# Glutaredoxin and a nanobody: design notes, variant by variant

The target is glutaredoxin from Gelidium, possibly one domain of a longer protein.

Target sequence: MNIDNIINNYAIVIFIKGEASNPKCIYSVKVIDILNELNVPYKAINILCSPGMKEELKTYSNWPTIPQIYIDGEFIGGVDIITEMYYKKELQEILEVLLNS

Starting nanobody: QVQLVESGGGLVQAGGSLRLSCAVSGRIRIFSALGWFRQAPGKEREFVATIGWSISSTLYADSVKGRFTISRDTAKNMVFLQMNSLKIEDTALYYCAVGRLVAGRLFSSEGFVDYWGQGTQVTVSS

This is the structural model for those sequences.
Amino acid sequence: MNIDNIINNYAIVIFIKGEASNPKCIYSVKVIDILNELNVPYKAINILCSPGMKEELKTYSNWPTIPQIYIDGEFIGGVDIITEMYYKKELQEILEVLLNS
Amino acid sequence: QVQLVESGGGLVQAGGSLRLSCAVSGRIRIFSALGWFRQAPGKEREFVATIGWSISSTLYADSVKGRFTISRDTAKNMVFLQMNSLKIEDTALYYCAVGRLVAGRLFSSEGFVDYWGQGTQVTVSS
């Protein structure tokens, strides 16, 4: 899997366990809920469909857990960081700039 | 390549005010943060304030909270530092700085700065 290609073809990419319509872990559910609440388009990639993708992602981002969130081609964080940015309204500000420019 | 040019420094009496400007040439990325550091003679360069380029969040050193205000004008690619109630200990060379958000957070350490300006001198007289 070419992570660079995926994250640069979409404004928002999330790597999760399961599908966006049926996530398989509570942390993936929380990230999806935040993005759906903001009504923003995103590309969800189910890491369970590709053997070894979890380890590739950990190496790529130097981040040990799933989900992983990429915005404008940059790794932003996992569930805790995105949740904190959401409650501080910082995520909303960044996405407004990204999606309305 | 980003280049930073500070202006607005000068001599001011204690209790006075001064506004620094930083013009940024080049492309500023959406996840950038911009800020000010200062260096007094014989001291290490120290953090003053940062602001996000695409977020309105700010962070200030304790020594300047309530007296200094950082702001930016994204249309003009500029960052400003309004300095009020100036003290003699604010005398320093003030540097504009650009770096990236670190895990979604503003930086307060020069180790996270990618680009520096040349500095503008602020001298506060008694």

Nothing here was measured at the bench: the structures and the effects of every change are computed predictions. Residues are numbered straight along each chain as shown, and "the working design" means the best version so far.

## Ser56Arg

Ser56 sits in the binder's second loop, CDR2. In the starting design it forms two hydrogen bonds to the target's Glu93, one from its backbone and one from its side chain. The change replaces this small, neutral residue with a long, positively charged one.

Computed binding goes down, and the working design stays as it was. The model cannot place Arg56 reliably, so its new contacts are unknown. Opposite charges should attract, but here that does not seem to make up for the small hydroxyl group that was lost.

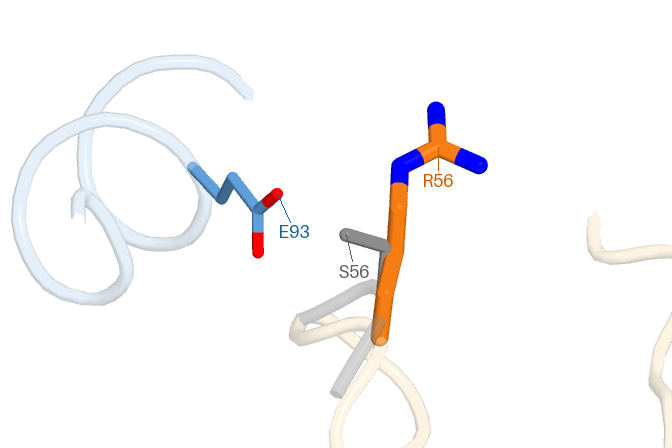
Ser56Arg in close-up, with the old side chain in gray, the new one in orange and the target's Glu93 in blue. Each close-up shows one of several predicted models, with close polar atoms joined by dashes; only those that persist from model to model count as bonds in the text.

## Ala103Leu

Ala103 lies in CDR3, the binder's third loop. Its short methyl side chain only grazes the target's Ile81. Leucine is also greasy but reaches considerably further.

The predicted effect is positive, and Leu103 becomes part of the working design. The new side chain rests against the target's Trp63. A likely reason is that the larger nonpolar group can cover a greasy surface that alanine is too short to reach.

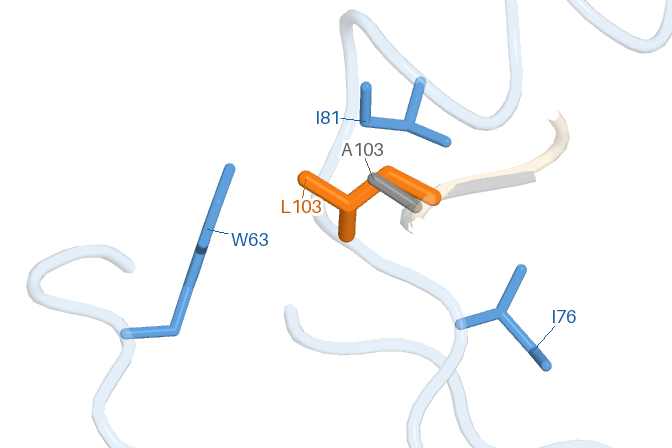
Ala103Leu in close-up, with the target's Trp63, Ile76 and Ile81.

## Phe31Tyr + Ser56Trp

This variant makes two changes. Phe31, in the binder's first loop (CDR1), lies against the target's Ile71, Ile76 and Ile94; tyrosine keeps the aromatic ring and adds a hydroxyl. Ser56, in CDR2, holds the target's Glu93 through its backbone and side-chain hydrogen bonds; tryptophan replaces it with a large aromatic group.

The modelled interaction gets much weaker, and neither change is kept. Neither new side chain has a trustworthy position. Bulky tryptophan is a poor stand-in for a small hydroxyl, which may be part of the reason, but the pair alone cannot show which change does the harm.

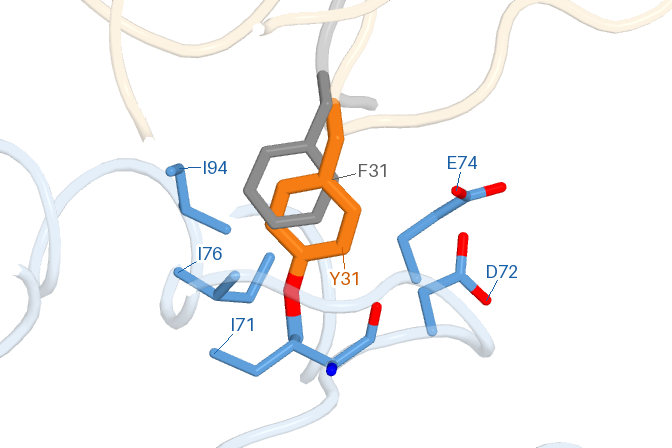
Phe31Tyr from the paired variant, with the target's Ile71, Asp72, Glu74, Ile76 and Ile94.

## Ile55Ala

Ile55, in CDR2, touches three residues of the target: Glu90, Glu93 and Ile94. Alanine remains nonpolar but gives up most of the side chain.

Predicted affinity falls sharply, so Ile55 stays. Ala55 has no dependable placement in the model. The probable cause is lost size: a single methyl group offers much less surface to cover the same neighbors.

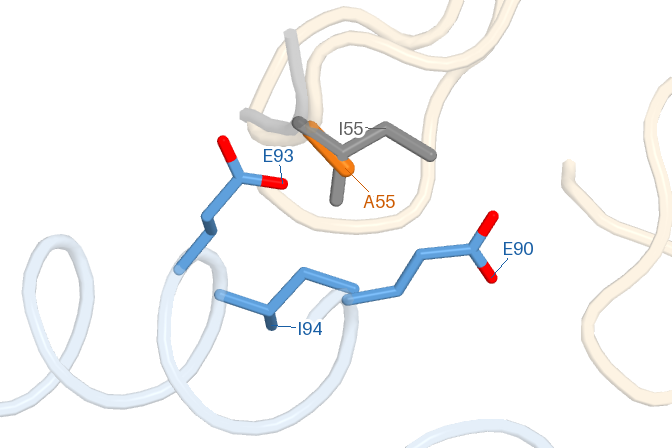
Ile55Ala in close-up, with the target's Glu90, Glu93 and Ile94.

## Ser108Gly

Ser108 is in CDR3 and has no lasting contact with the target. Glycine removes its side chain altogether.

Computed binding is essentially unchanged, and the working design keeps Ser108. Gly108 makes no steady contact with the target either, which fits the flat result: the side chain removed was not taking part in the interface.

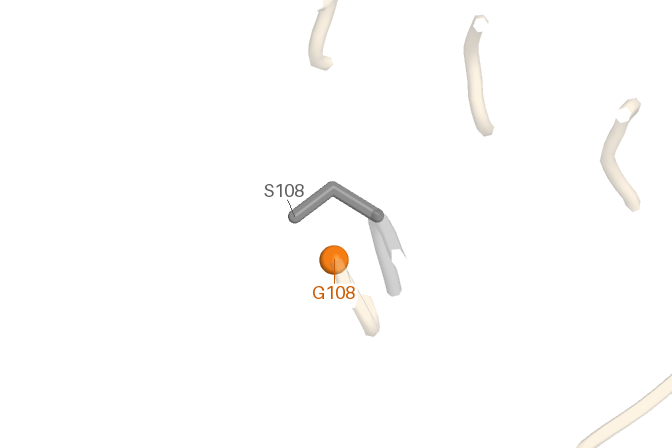
Ser108Gly in close-up, where no target residue is near enough to be drawn.

## Ser56Lys

At Ser56 in CDR2, the working design still has both hydrogen bonds to the target's Glu93. Lysine brings a positive charge on a long, flexible chain.

This is expected to be a weaker binder, and the change is dropped. The backbone hydrogen bond to Glu93 survives, and Lys56 lies against that same residue, but the serine side chain's own hydrogen bond is gone. As with arginine, a favorable charge does not appear to replace the compact polar group.

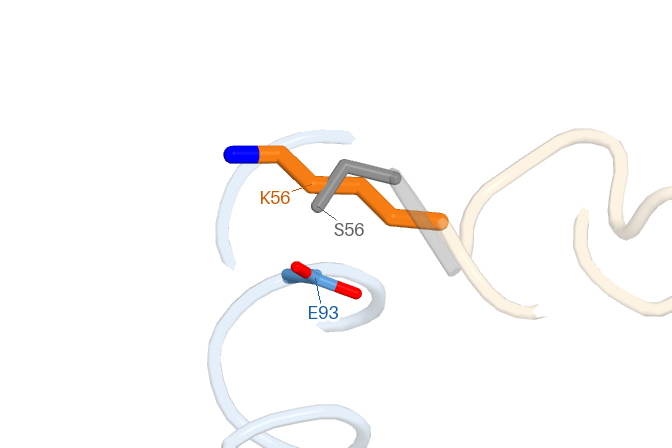
Ser56Lys in close-up, with the target's Glu93.

## Ser57Thr

Next to it in CDR2, Ser57 hydrogen-bonds to the target's Glu90. Threonine has the same hydroxyl plus one extra methyl group.

The predicted effect is close to nil, and Ser57 remains in the working design. Thr57 keeps the hydrogen bond to Glu90. Since both residues carry the hydroxyl, the likely reading is that this position accepts either one, with the added methyl neither helping nor hurting noticeably.

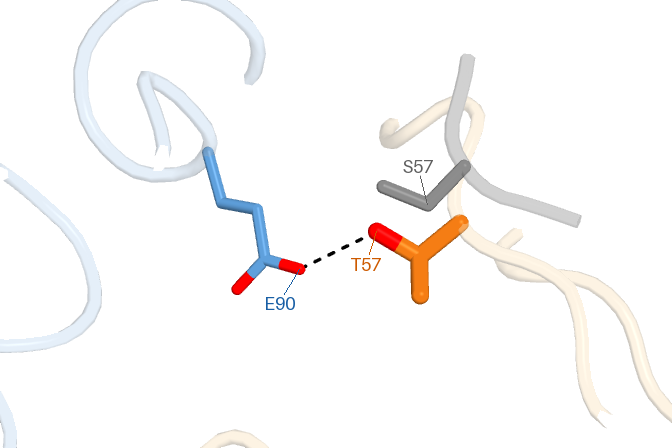
Ser57Thr in close-up, with the target's Glu90.

## Ile30Gln

Ile30, in CDR1, lies against Asp72, Ile94, Val97 and Leu98 of the target. Glutamine is of roughly similar length but ends in a polar amide.

The modelled interaction gets far weaker, and Ile30 is retained. Where Gln30 would sit is uncertain. Three of the four target neighbors are greasy, so a polar side chain probably pays a price for being pressed among them.

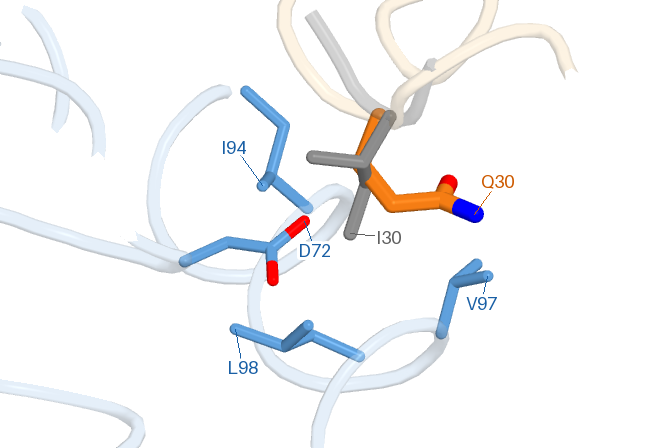
Ile30Gln in close-up, with the target's Asp72, Ile94, Val97 and Leu98.

## Ile55Ala + Leu103Ala

Two side chains are trimmed together. Ile55 in CDR2 covers the target's Glu90, Glu93 and Ile94, and Leu103 in CDR3 rests on the target's Trp63. Both become alanine, which at position 103 restores the starting residue.

Predicted affinity falls by a large margin, and the working design keeps both larger residues. Neither alanine is confidently placed. Ile55Ala alone was already strongly unfavorable, so it could account for much of this drop; how much the loss of Leu103 adds cannot be read from the pair.

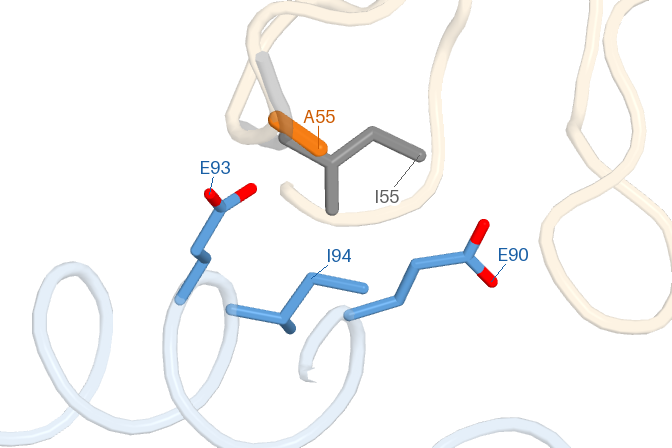
Ile55Ala from the paired variant, with the target's Glu90, Glu93 and Ile94.

## Ile55Gly

Here Ile55, with its contacts to the target's Glu90, Glu93 and Ile94, becomes glycine, which has no side chain beyond a hydrogen.

Computed binding goes down steeply, and the change is not adopted. The model gives no reliable position for Gly55. The result agrees with the alanine variant: this spot seems to need a side chain with real nonpolar bulk.

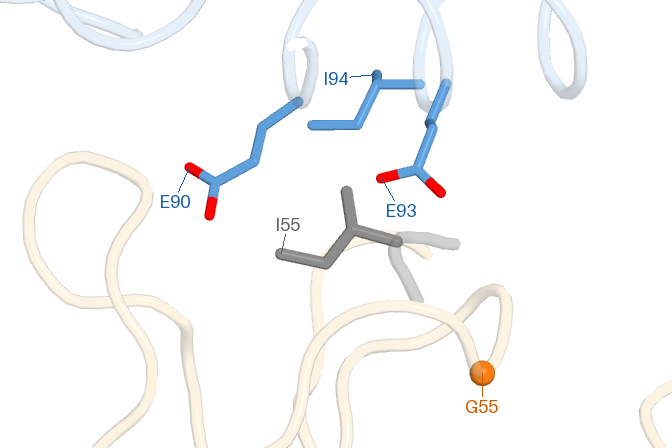
Ile55Gly laid onto the earlier design's pose, with the target's Glu90, Glu93 and Ile94.

## Phe31Tyr

This variant tests the tyrosine change by itself. In the working design, Phe31 in CDR1 covers the target's Ile71, Ile76 and Ile94.

The binding prediction barely moves, and Phe31 stays. Tyr31 touches Glu74, Ile76 and Ile94 of the target. Nearby, the binder's Arg27 gains a salt bridge with the target's Asp72, and Arg29 gains a hydrogen bond to that residue's backbone. These extra contacts bring no visible benefit. Phenylalanine and tyrosine are similar in size and shape, which may explain the near tie. The result also suggests that Ser56Trp did most of the damage in the earlier pair.

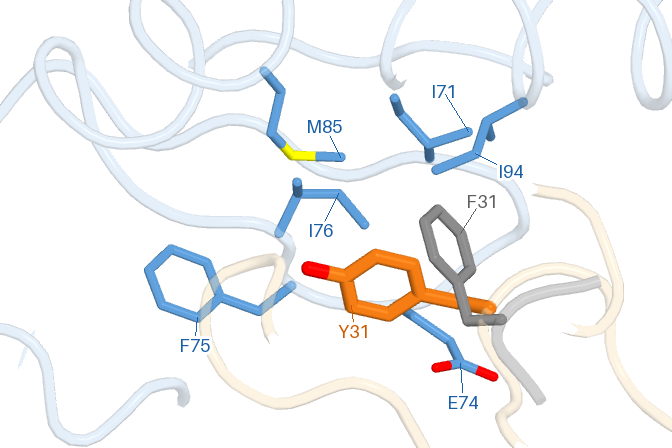
Phe31Tyr in close-up, with the target's Ile71, Glu74, Phe75, Ile76, Met85 and Ile94.

## Phe31Leu + Ser108Gly

Two changes are made. Phe31 in CDR1, resting on the target's Ile71, Ile76 and Ile94, becomes leucine, which is smaller and not aromatic. Ser108 in CDR3, which has no steady contact with the target, becomes glycine.

This is expected to be a stronger binder, and both changes join the working design. Leu31 covers Ile71, Glu74, Ile76 and Ile94 of the target, while Gly108 still touches nothing there. Elsewhere in the binder, Arg29 gains a hydrogen bond to the backbone of the target's Asp72, Ser54 comes to rest on the target's Ile94, and Arg105 loses its salt bridge with the target's Glu84. Ser108Gly alone was neutral, so the gain points to Leu31; a branched, nonpolar side chain may simply suit a surface rich in isoleucine.

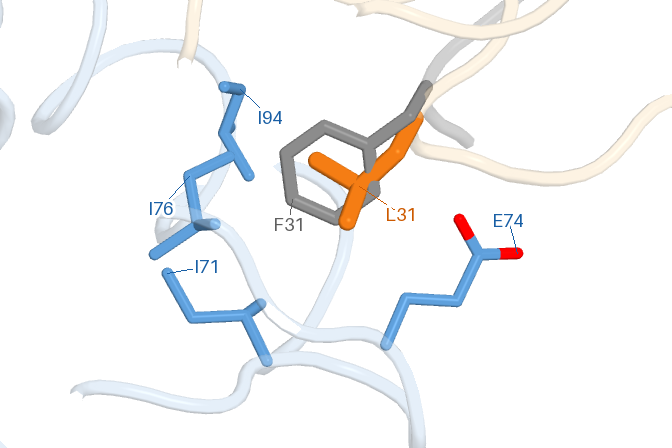
Phe31Leu from the paired variant, with the target's Ile71, Glu74, Ile76 and Ile94.

## Arg29Lys + Gly104Pro

Arg29, in CDR1, lies against the target's Glu74, forms a salt bridge with it, and hydrogen-bonds to the backbone of Asp72. Lysine has the same charge but a different end group. Gly104, in CDR3, lightly brushes the target's Ile76, Ile81, Met85 and Glu90; proline brings a rigid ring.

The predicted effect is strongly negative, and neither change is kept. The whole pose shifts. Lys29 holds only the salt bridge, and Pro104 has no steady contact. Ser54 comes away from the target's Ile94 and Val97, and Arg100 loses its salt bridge with Glu74, while Ser57 settles on Glu90 and Arg105 pairs with Glu84. Lost contacts from arginine and stiffness from proline are both plausible causes, and this variant cannot separate them.

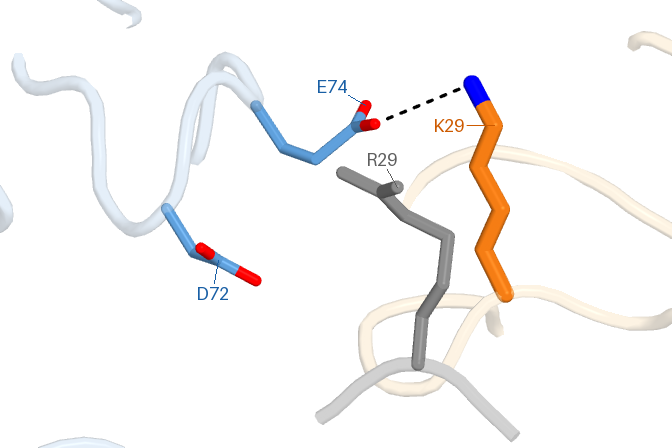
Arg29Lys from the paired variant, with the target's Asp72 and Glu74.

## Leu101Met

Leu101 is in CDR3, with only a marginal contact to the target's Ile94. Methionine is also nonpolar, but unbranched and more flexible.

Computed binding holds level, and the working design keeps Leu101. Met101 makes an equally marginal contact, now with the target's Met85, and the neighboring Arg100 no longer forms its salt bridge with the target's Glu74. Swapping one greasy residue for another at the fringe of the interface would be expected to matter little.

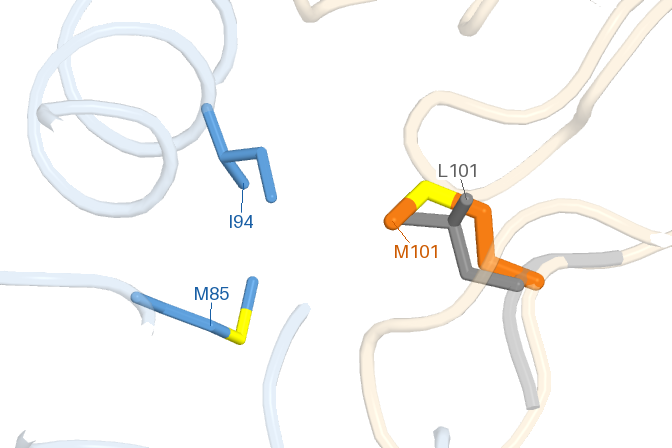
Leu101Met in close-up, with the target's Met85 and Ile94.

## Arg100Asp

Arg100, in CDR3, lies against the target's Glu74 and forms a salt bridge with it. Aspartate is shorter and reverses the charge.

Predicted affinity falls heavily, so Arg100 remains. Asp100 has no steady contact with the target. The binder's Arg105 picks up a salt bridge with the target's Glu84 but also sits close to Lys88, which has the same charge. The likely problem is a negative charge facing the negative Glu74. Losing the salt bridge may not be the whole story, since it also vanished in the Leu101Met variant at no predicted cost.

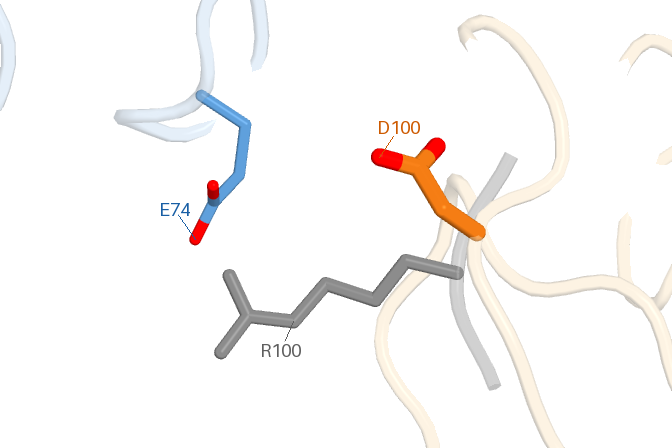
Arg100Asp in close-up, with the target's Glu74.

## Phe112Glu

Phe112 lies toward the end of CDR3, without a steady contact to the target. Glutamate exchanges its greasy aromatic ring for a negatively charged group.

The modelled interaction gets stronger, and Glu112 enters the working design. Yet Glu112 has no steady contact with the target either, so the interface offers no explanation for the improvement.

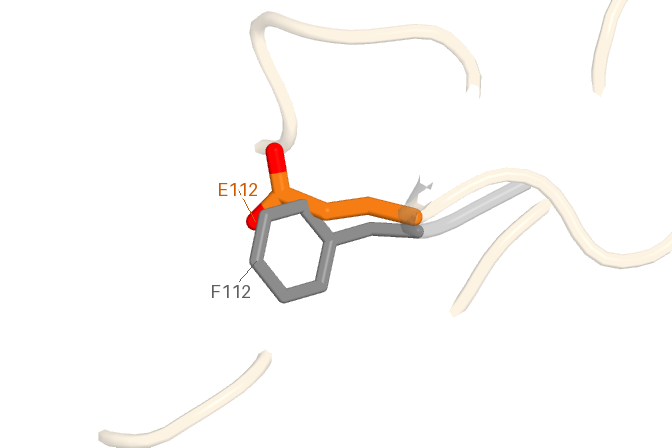
Phe112Glu in close-up, where no target residue is near enough to be drawn.

## Ile55Leu + Arg100Phe

Ile55 in CDR2, touching the target's Glu90, Glu93 and Ile94, becomes leucine, a residue of the same size but branched differently. Arg100 in CDR3, which in the current model only skims the target's Glu74, becomes phenylalanine, losing its charge and gaining an aromatic ring.

This is expected to be a much weaker binder, and both original residues stay. Neither new side chain can be placed with confidence. Removing the positive charge near Glu74 may contribute, but the two effects are entangled, so leucine at position 55 is not ruled out by this result.

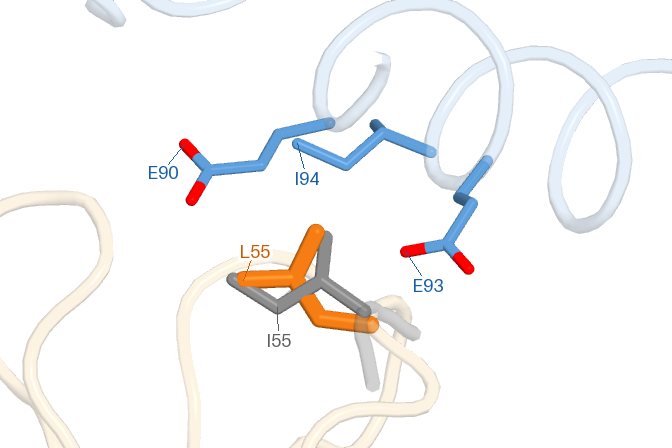
Ile55Leu from the paired variant, with the target's Glu90, Glu93 and Ile94.

## Ser54Pro

Ser54, in CDR2, rests on the target's Ile94 and Val97. Proline is less polar, and its ring restricts the backbone.

Computed binding drops a long way, and Ser54 is kept. The contacts do not show why: Pro54 still touches Ile94 and Val97, the binder's Ile30 gains contact with the target's Asp72, and Leu103 gains contact with Phe75. Proline's rigidity might strain the loop, but that is only a possibility.

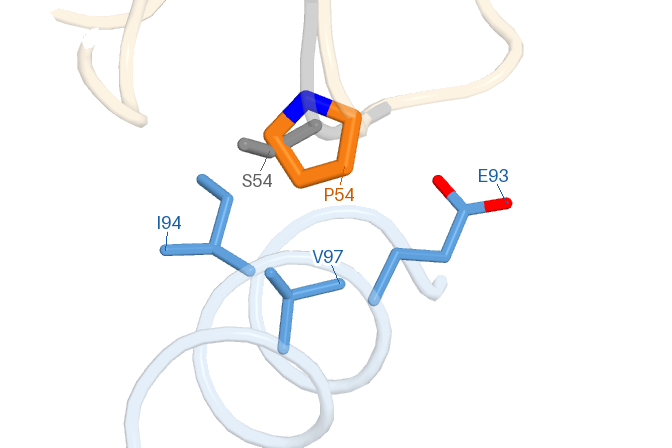
Ser54Pro in close-up, with the target's Glu93, Ile94 and Val97.

## Leu31Ala

Leu31, now part of the working design in CDR1, covers the target's Ile71, Glu74, Ile76 and Ile94. Alanine keeps the nonpolar character but cuts the side chain back to a methyl.

The predicted effect is strongly negative, and Leu31 stays. Ala31 has only faint contact with Glu74 and Ile76, although the binder's Ile30 gains contact with the target's Asp72. The probable reason is size: alanine is too small to cover this greasy patch.

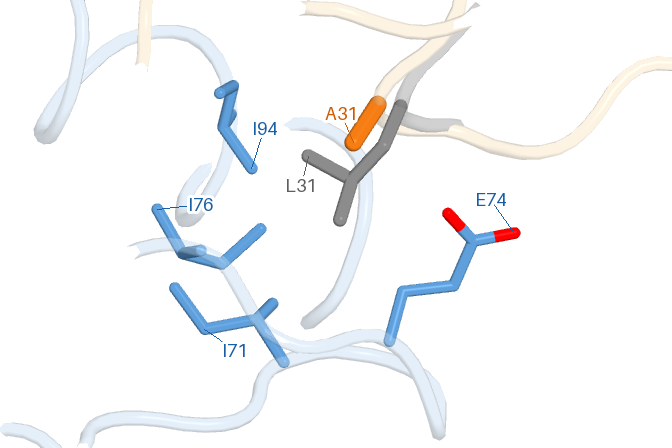
Leu31Ala in close-up, with the target's Ile71, Glu74, Ile76 and Ile94.

## The final design

The best design overall carries Ala103Leu, Phe31Leu, Ser108Gly and Phe112Glu. It is predicted to bind far more strongly than the starting nanobody, and the model has moderate confidence in its interface.

Final nanobody: QVQLVESGGGLVQAGGSLRLSCAVSGRIRILSALGWFRQAPGKEREFVATIGWSISSTLYADSVKGRFTISRDTAKNMVFLQMNSLKIEDTALYYCAVGRLVLGRLFGSEGEVDYWGQGTQVTVSS

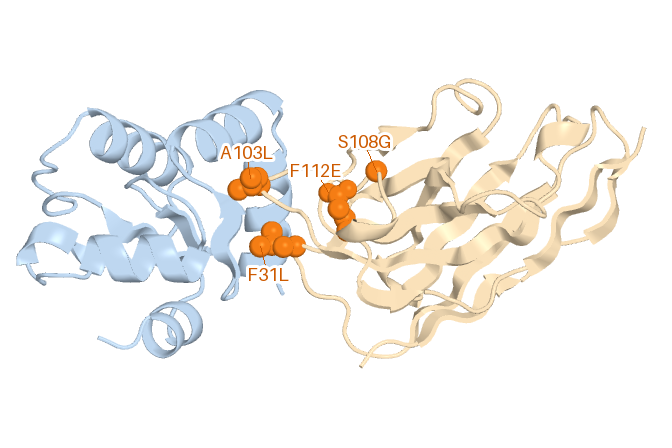
The whole final complex, with the target in pale blue, the binder in pale orange, and the side chains that differ from the start as orange spheres.

## What this target wants from a binder

The predictions favor a greasy core from CDR1 and CDR2, set against the target's Ile94 and its neighbors. Position 30 favors isoleucine over polar glutamine. Position 31 favors leucine; phenylalanine and tyrosine score alike below it, and alanine is far too small. Position 55 needs more bulk than alanine or glycine provides, while leucine there remains unsettled because it was tried only alongside a change at Arg100. In CDR3, leucine at position 103 is favored over alanine, and it lies against the target's Trp63 and Ile81.

Around this core, small polar residues meet the target's acidic helix. Serine at position 56 is preferred for its hydrogen bonds to Glu93; arginine and lysine are both predicted to be worse despite their attractive charge, and tryptophan fared badly in a pair. At position 57, serine and threonine serve equally well, and both hydrogen-bond to Glu90. Position 54 favors serine over proline, for reasons the contacts leave open.

Near the target's Glu74, positive charge looks right. Arg29 pairs with it in the final model, although lysine was tried there only together with Gly104Pro. At position 100, aspartate is clearly disfavored, while the exact value of arginine's salt bridge is less certain.

What the predictions advise against, then, is trimming the greasy residues at 31 and 55, putting a polar side chain at 30, placing long or bulky groups at 56, adding negative charge opposite Glu74, and putting proline at 54. Proline at 104 is also suspect, though it was never tested alone. Finally, glutamate at 112 helps without touching the target, a reminder that contacts alone do not account for every predicted gain.